User: How does this 86-residue minibinder sit on its target, an OB domain-containing protein from Candidatus Lokiarchaeota?

Target: MSNHYAKQRIVKEITNDDERIQVTGYIKNRIDNENIMLDDKTGEVKVKLIKIDDFNFKENDLINVIGDLELQSNGEKVINADIIQDMNKLNFEYYQKLYKLKKEFDK

Starting binder: MSKEIKKLIKKLEKLAKKKGLEVKINEERMFIIVKVKDGRIALEKYKEGDEDIYEIYLVFGDKVVVFEFKSAKKALATLISLLKRQ

In silico complex, binder last:
């Protein structure tokens, strides 16, 4: 796994030290034209869409969000996305379980 | 191949049969495919330099997600755990 690529994260593991990350989760809702809330069943994170052309996803779509972690002035962590990938065919339960098992074995 | 690894492979095969899943196993190569709803989960051994690497693949449609393990035991235990929840 390359260190200059986006680090795979689940929402609850995102820290202030994270820089470029990717998170797979469901679109919970559209906040406004430039923002969505992503829910990966471990937490929720706001995602900025200002770099995304033709955002064609809707509530309950499963997506992978790749972007830079930003700390807002109120302390909120937000992902400034530059890549969105359609993951609707992925079995999310298998993905989440495998992610967690891999993390446990790597400790 | 160790006794423990053979036991884990047999446990995996029994579990897949119990759940009605088609499974293909090549023990010598450590190549295992389990067909699941809408896709497959595979385990495969690769050599990277002097090391053995064991990869678990989630293949659903055109999406492939890969996780690497340095131990056959851990890879097999992980695959078994994955299937128990289904």
């Amino acid at each position: 796994m390359s260190n200059h690529y986006a680090k795979q994260r689940i929402v609850k593991e995102i820290t202030n030290d994270d820089e470029r990350i990717q998170v797979t989760g469901y679109i919970k809702n559209r906040i406004d034209n430039e923002n969505i809330m992503l829910d990966d069943k471990t937490g929720e994170v706001k995602v900025k869409l200002i770099k995304i052309d033709d955002f064609n996803f809707k509530e309950n779509d499963l997506i992978n969000v790749i972007g830079d972690l930003e700390l807002q002035s109120n302390g909120e962590k937000v992902i400034n996305a530059d890549i969105i990938q359609d993951m609707n065919k992925l079995n999310f339960e298998y993905y989440q379980k495998l992610y967690k098992l891999k993390k446990e074995f790597d400790k | 191949m160790s006794k423990e690894i053979k036991k884990l492979i047999k446990k995996l095969e029994k579990l897949a049969k119990k759940k009605g899943l088609e499974v293909k196993i090549n023990e010598e190569r450590m190549f295992i495919i389990v067909k699941v709803k809408d896709g497959r989960i595979a385990l495969e051994k690769y050599k990277e330099g002097d090391e053995d690497i064991y990869e678990i693949y989630l293949v659903f449609g055109d999406k492939v997600v890969v996780f690497e393990f340095k131990s056959a035991k851990k890879a097999l235990a992980t695959l078994i755990s994955l299937l128990k929840r289904q």

Advisor: Every structure and outcome here is computed, not measured. The binder lays its sheet and second helix against a helical stretch of the target. From the sheet, Val36, Ile41, Ile56, Leu58, Phe60, Val65 and Phe67 cover the target's Tyr94, Tyr95 and Leu98. The binder's helix meets target Lys97, Leu101 and Phe105. This design is the reference until a variant improves on it.

User: What happens on mutating the binder's phenylalanine 60 to glutamate and phenylalanine 67 to aspartate?

Advisor: The pair is predicted to be strongly deleterious, and no reliable placement emerges. In the reference, Phe60 on strand 4 contacts target Leu90, Asn91 and Tyr94, while Phe67 on strand 5 contacts target Tyr95, Leu98, Tyr99 and Lys102. Burying carboxylates against this largely hydrophobic surface is probably costly.

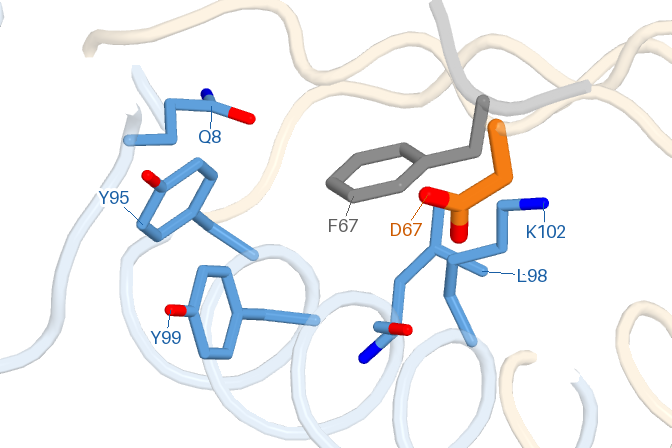
Phenylalanine 67 to aspartate near target Tyr95, Leu98, Tyr99 and Lys102, with the old side chain gray, the new one orange and target residues blue. Only one of the repeated predictions is pictured each time, with dashes for its possible hydrogen bonds; some don't hold up in repeat predictions, and the text doesn't count them.

User: What about valine 65 to leucine with phenylalanine 67 to isoleucine?

Advisor: This variant is less likely to bind, by the model. Binder Val65 and Phe67 share target Tyr95 in the reference, but their replacements cannot be located with confidence. Both remain hydrophobic, which suggests that shape also matters on strand 5.

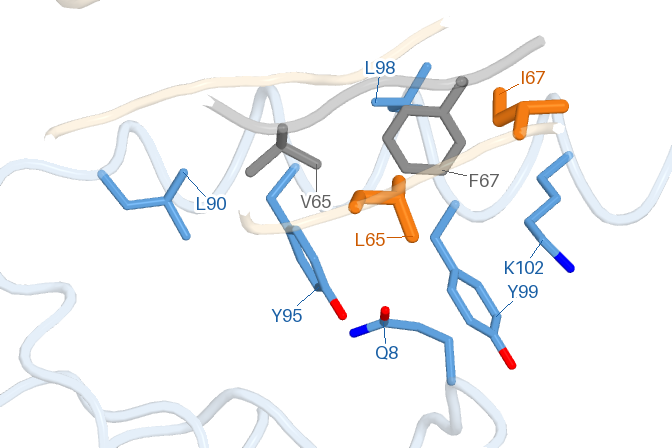
Valine 65 to leucine and phenylalanine 67 to isoleucine, with target Leu90, Tyr95, Leu98 and Tyr99.

User: And leucine 58 to valine with glutamine 86 to lysine?

Advisor: These are predicted to destabilize the complex, leaving its arrangement uncertain. Binder Leu58 reaches from strand 4 to target Tyr94, Tyr95 and Leu98, whereas the terminal Gln86 only grazes Tyr94. Valine may be too short to fill that space, though its effect is not isolated.

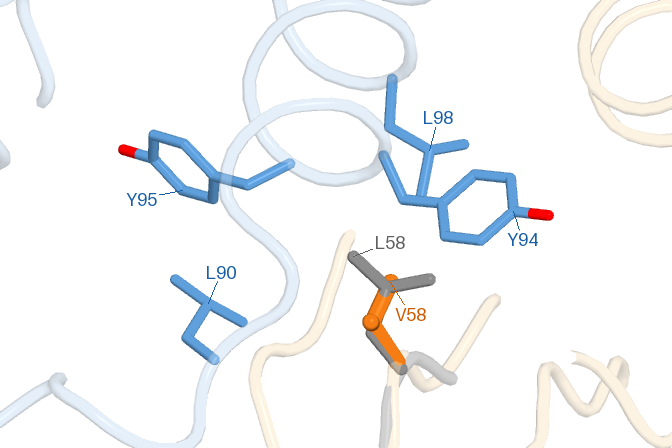
Leucine 58 to valine, with target Leu90, Tyr94, Tyr95 and Leu98.

User: How do glycine 49 to valine and valine 64 to phenylalanine fare?

Advisor: They are predicted to be beneficial, and both enter the reference. Neither loop position 49 nor strand position 64 touches the target consistently, before or after. Elsewhere, binder Leu58 gains target Leu90, and binder Phe60 trades target Asn91 and Tyr94 for Met87 and Lys89. The benefit may be indirect, as the contacts offer no clear cause.

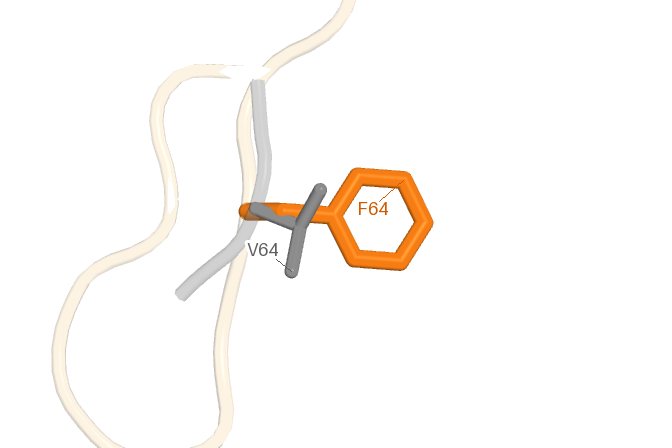
Valine 64 to phenylalanine, with no target residue close enough to draw.

User: What of isoleucine 41 to glycine with phenylalanine 69 to tryptophan?

Advisor: Binding becomes far less likely, by the model, with no dependable pose. In the reference, Ile41 on strand 3 rests against target Tyr94, and Phe69 on strand 5 against target Lys102 and Phe105. Glycine removes a side chain and may loosen the strand, while tryptophan may be too bulky.

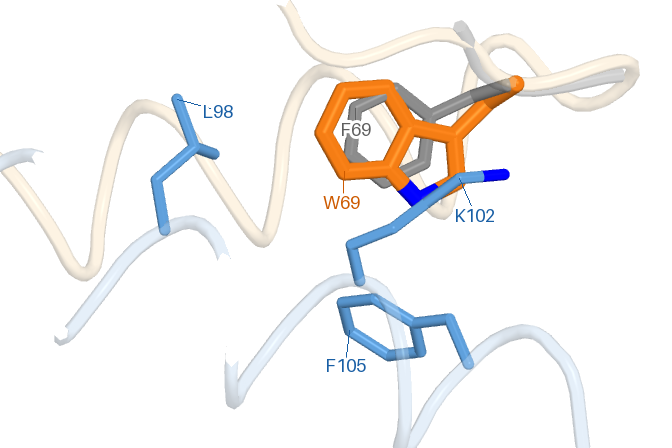
Phenylalanine 69 to tryptophan, with target Leu98, Lys102 and Phe105.

User: And lysine 74 to valine with arginine 85 to glutamate?

Advisor: These helix 2 mutations are predicted to stabilize the complex, and both are kept. Binder Arg85 holds a positive charge beside target Lys97, whereas Glu85 forms a salt bridge with it. Binder Val74 still touches target Phe105 but loses the lysine's hydrogen bond to that residue's backbone. Turning repulsion into attraction is a plausible reason, although either mutation could contribute.

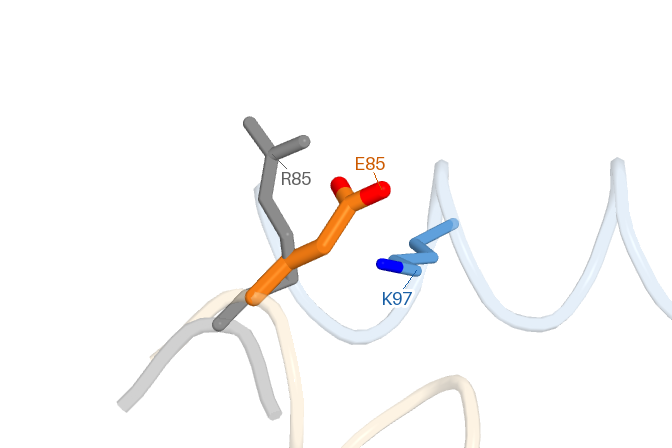
Arginine 85 to glutamate, with target Lys97.

User: What do lysine 70 to glutamate and lysine 73 to arginine do?

Advisor: They are predicted to be neutral, so the reference stands. Binder positions 70, in a loop, and 73, on helix 2, make no lasting target contact in either design.

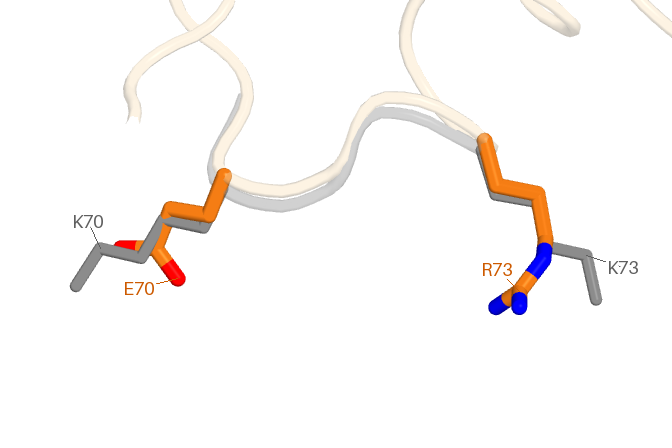
Lysine 70 to glutamate and lysine 73 to arginine, with no target residue near enough to show.

User: How about valine 36 to isoleucine with phenylalanine 60 to leucine?

Advisor: The prediction is strongly deleterious, and the binder's position becomes uncertain. In the reference, Val36 on strand 2 meets target Tyr94, and Phe60 lies against the target's loop at Met87, Lys89 and Leu90. Leucine may cover that loop less well than a flat ring, or isoleucine may crowd its neighbors.

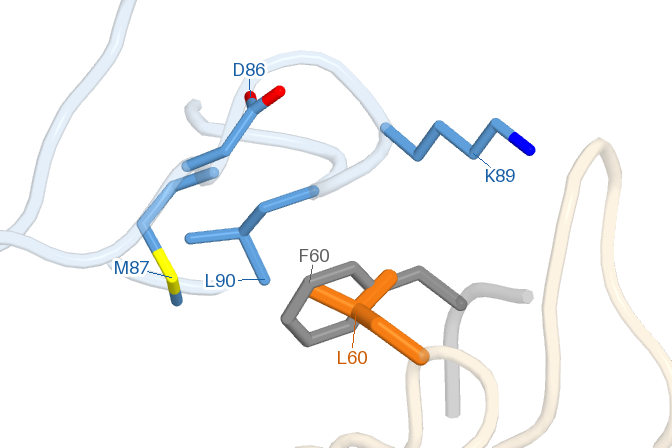
Phenylalanine 60 to leucine, with target Asp86, Met87, Lys89 and Leu90.

User: And methionine 1 to leucine, valine 36 to isoleucine and phenylalanine 67 to leucine?

Advisor: Together they are predicted to destabilize the complex greatly. Binder position 1 stays out of the interface, and Ile36 retains target Tyr94. Binder Leu67 loses target Tyr95 and picks up Gln8, while binder Leu58 loses target Leu98. The binder's helix gains contacts with target Leu101 and Phe105, which apparently cannot offset poorer packing at the center.

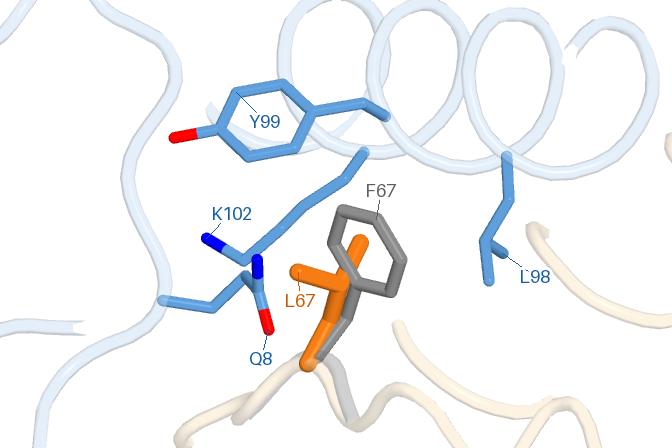
Phenylalanine 67 to leucine, with target Gln8, Leu98, Tyr99 and Lys102.

User: What follows from leucine 58 to isoleucine and lysine 63 to glutamate?

Advisor: The variant is much less likely to bind, by the model, and has no trustworthy placement. The reference's Leu58 nestles among target Leu90, Tyr94, Tyr95 and Leu98, and its Lys63, on strand 5, hydrogen-bonds to the backbone of target Asp86. Isoleucine's earlier branching may fit poorly, and glutamate cannot replace lysine as a hydrogen-bond donor.

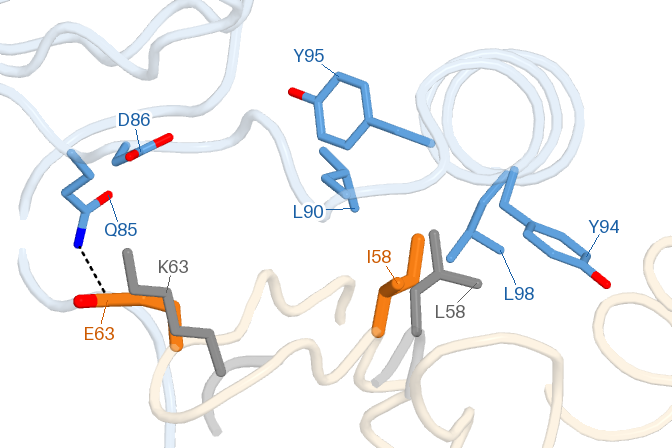
Leucine 58 to isoleucine and lysine 63 to glutamate, with target Asp86, Leu90, Tyr94, Tyr95 and Leu98.

User: What about valine 65 to alanine, lysine 70 to glutamate and serine 81 to alanine?

Advisor: This set is predicted to be beneficial and becomes the reference. The pose shifts, and binder Ala65 sits against target Tyr94, whereas valine only skims target Met87, Leu90 and Tyr95. On helix 2, Ala81 keeps target Leu101 and adds Phe105. Binder Glu70 now forms a salt bridge with target Lys102. It makes none in the earlier neutral variant, so its role seems to depend on the pose, which the smaller side chains may permit.

Binder Phe60 also regains target Tyr94 as binder Val36 and Ile41 leave it. Binder Lys63 engages target Asn88 and Lys89, and binder Leu58 loses target Leu90.

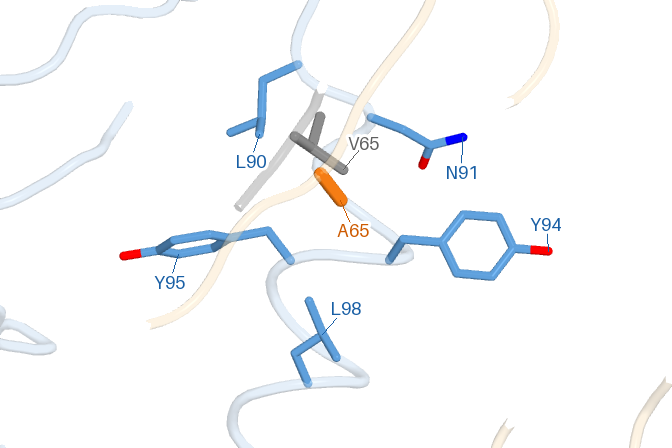
Valine 65 to alanine, with target Leu90, Asn91, Tyr94, Tyr95 and Leu98.

User: And lysine 63 to leucine with phenylalanine 64 to methionine?

Advisor: A large destabilization is predicted. In the current reference, Phe64 contacts target Met87, Lys89 and Leu90, and its backbone hydrogen-bonds to those of target Lys89 and Asn91. Met64 holds none of these, and the binder moves. Its Leu63 touches that loop but lacks the lysine's hydrogen bond to the backbone of target Asn88. Nonpolar contact alone seems a poor substitute here.

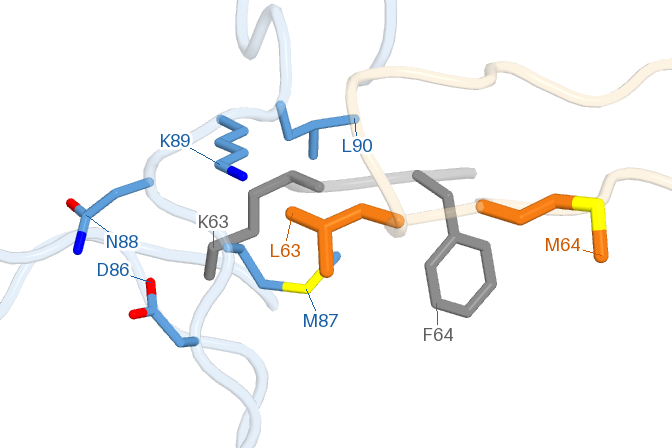
Lysine 63 to leucine and phenylalanine 64 to methionine, with target Met87, Asn88, Lys89 and Leu90.

User: How does glutamate 68 to asparagine with threonine 78 to serine compare?

Advisor: It is predicted to be strongly deleterious. On strand 5, Glu68 makes backbone hydrogen bonds to target Gln8 and Lys102, but Asn68 keeps only the latter. On helix 2, Ser78 touches target Phe105 in place of Leu101, perhaps for want of threonine's methyl group. The pose changes, and binder Lys63 loses target Asn88 and Lys89, so the cost may be spread across the interface.

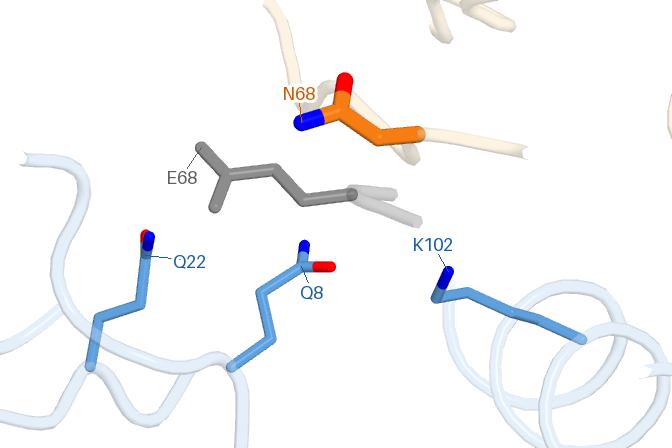
Glutamate 68 to asparagine, with target Gln8, Gln22 and Lys102.

User: What of isoleucine 56 to valine and valine 66 to glutamate?

Advisor: This variant is more likely to bind, by the model, and both mutations carry forward. On strand 4, Val56 only brushes target Leu98, which isoleucine contacts more fully. On strand 5, Glu66 is as marginal as valine near target Gln8, Leu90, Tyr95 and Leu98. These contacts do not explain the gain.

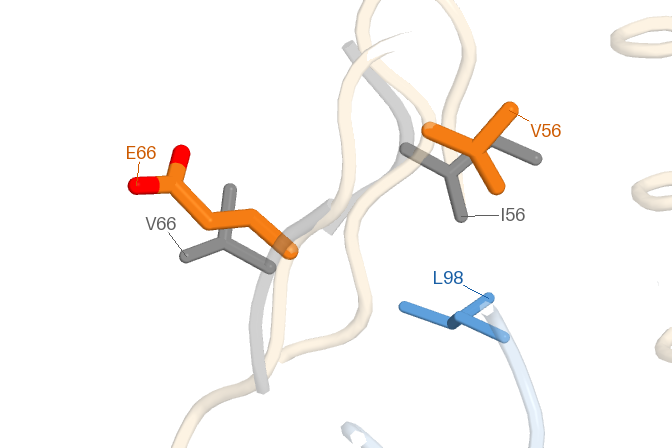
Isoleucine 56 to valine and valine 66 to glutamate, with target Leu98.

User: And glutamate 51 to lysine, aspartate 62 to valine and phenylalanine 69 to methionine?

Advisor: They are predicted to destabilize the complex severely, leaving no convincing pose. Valine cannot form the salt bridge that joins the binder's loop residue Asp62 to target Lys89, and methionine replaces the ring lying along target Lys102. Either loss could matter. So could the charge reversal at binder Glu51, though it only grazes target Tyr5 and Lys7.

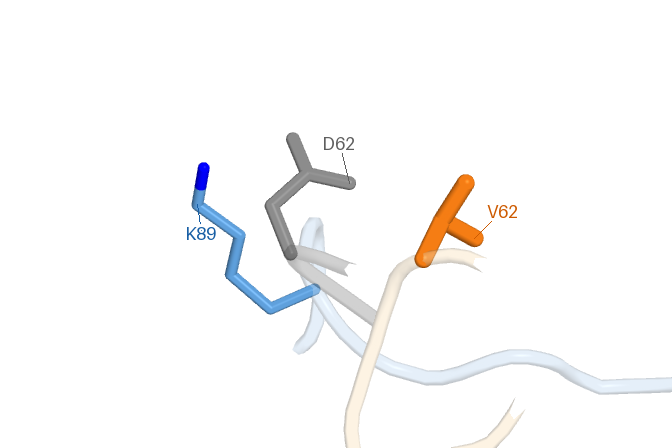
Aspartate 62 to valine, with target Lys89.

User: What about aspartate 62 to glutamate with leucine 82 to tryptophan?

Advisor: By the model, this pair is far less likely to bind. Binder Glu62 keeps its charge yet loses the salt bridge with target Lys89, suggesting that length matters. On helix 2, Trp82 adds target Tyr94 and Leu98 to leucine's contacts with Lys97 and Leu101. However, binder Phe67 loses target Ile10, and binder Glu68 no longer rests against target Gln8, so the extra bulk may disturb the fit elsewhere.

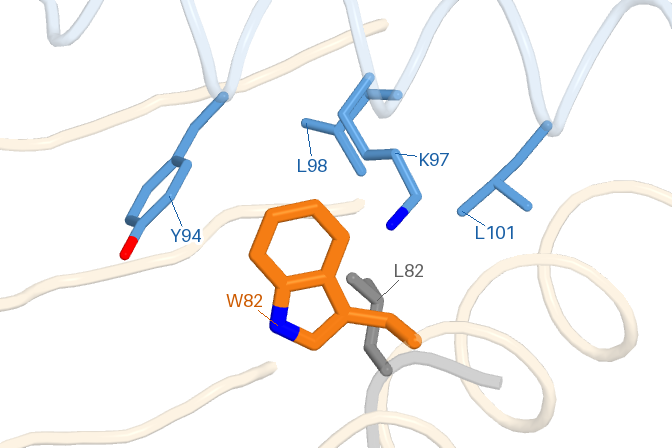
Leucine 82 to tryptophan, with target Tyr94, Lys97, Leu98 and Leu101.

User: Which design is best overall?

Advisor: The current reference, which is far more likely to bind than the start, by the model: MSKEIKKLIKKLEKLAKKKGLEVKINEERMFIIVKVKDGRIALEKYKEVDEDIYEVYLVFGDKFAEFEFESAKVALATLIALLKEQ

It carries glycine 49 to valine, isoleucine 56 to valine, valine 64 to phenylalanine, valine 65 to alanine, valine 66 to glutamate, lysine 70 to glutamate, lysine 74 to valine, serine 81 to alanine and arginine 85 to glutamate.

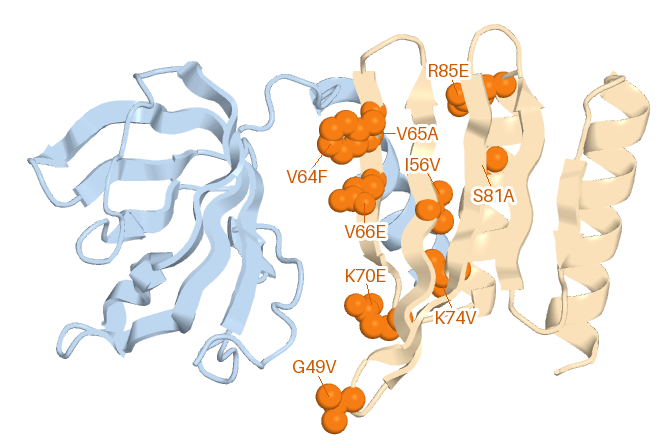
The whole final complex, with the target pale blue, the binder pale orange and side chains that differ from the start as orange spheres.

User: So what does this target want from a binder?

Advisor: The predictions favor a hydrophobic center, with binder Leu58, Phe60 and a small Ala65 around target Tyr94, and binder Phe67 against target Tyr95, Leu98 and Tyr99. On the binder's helix, compact Val74, Thr78, Ala81 and Leu82 cover target Leu101 and Phe105.

At the edges, they favor acidic binder residues Asp62, Glu70 and Glu85 facing target Lys89, Lys102 and Lys97, respectively. Binder Lys63 and Phe64 hold the target's loop, while binder Glu68 and Phe69 meet target Lys102.

Because the mutations come in groups, individual preferences are inferred. Still, the predictions argue against replacing the interface phenylalanines, even with other hydrophobic residues, reshaping Leu58, putting tryptophan at binder position 69 or 82, or giving up the hydrogen bonds and salt bridge to the target's loop.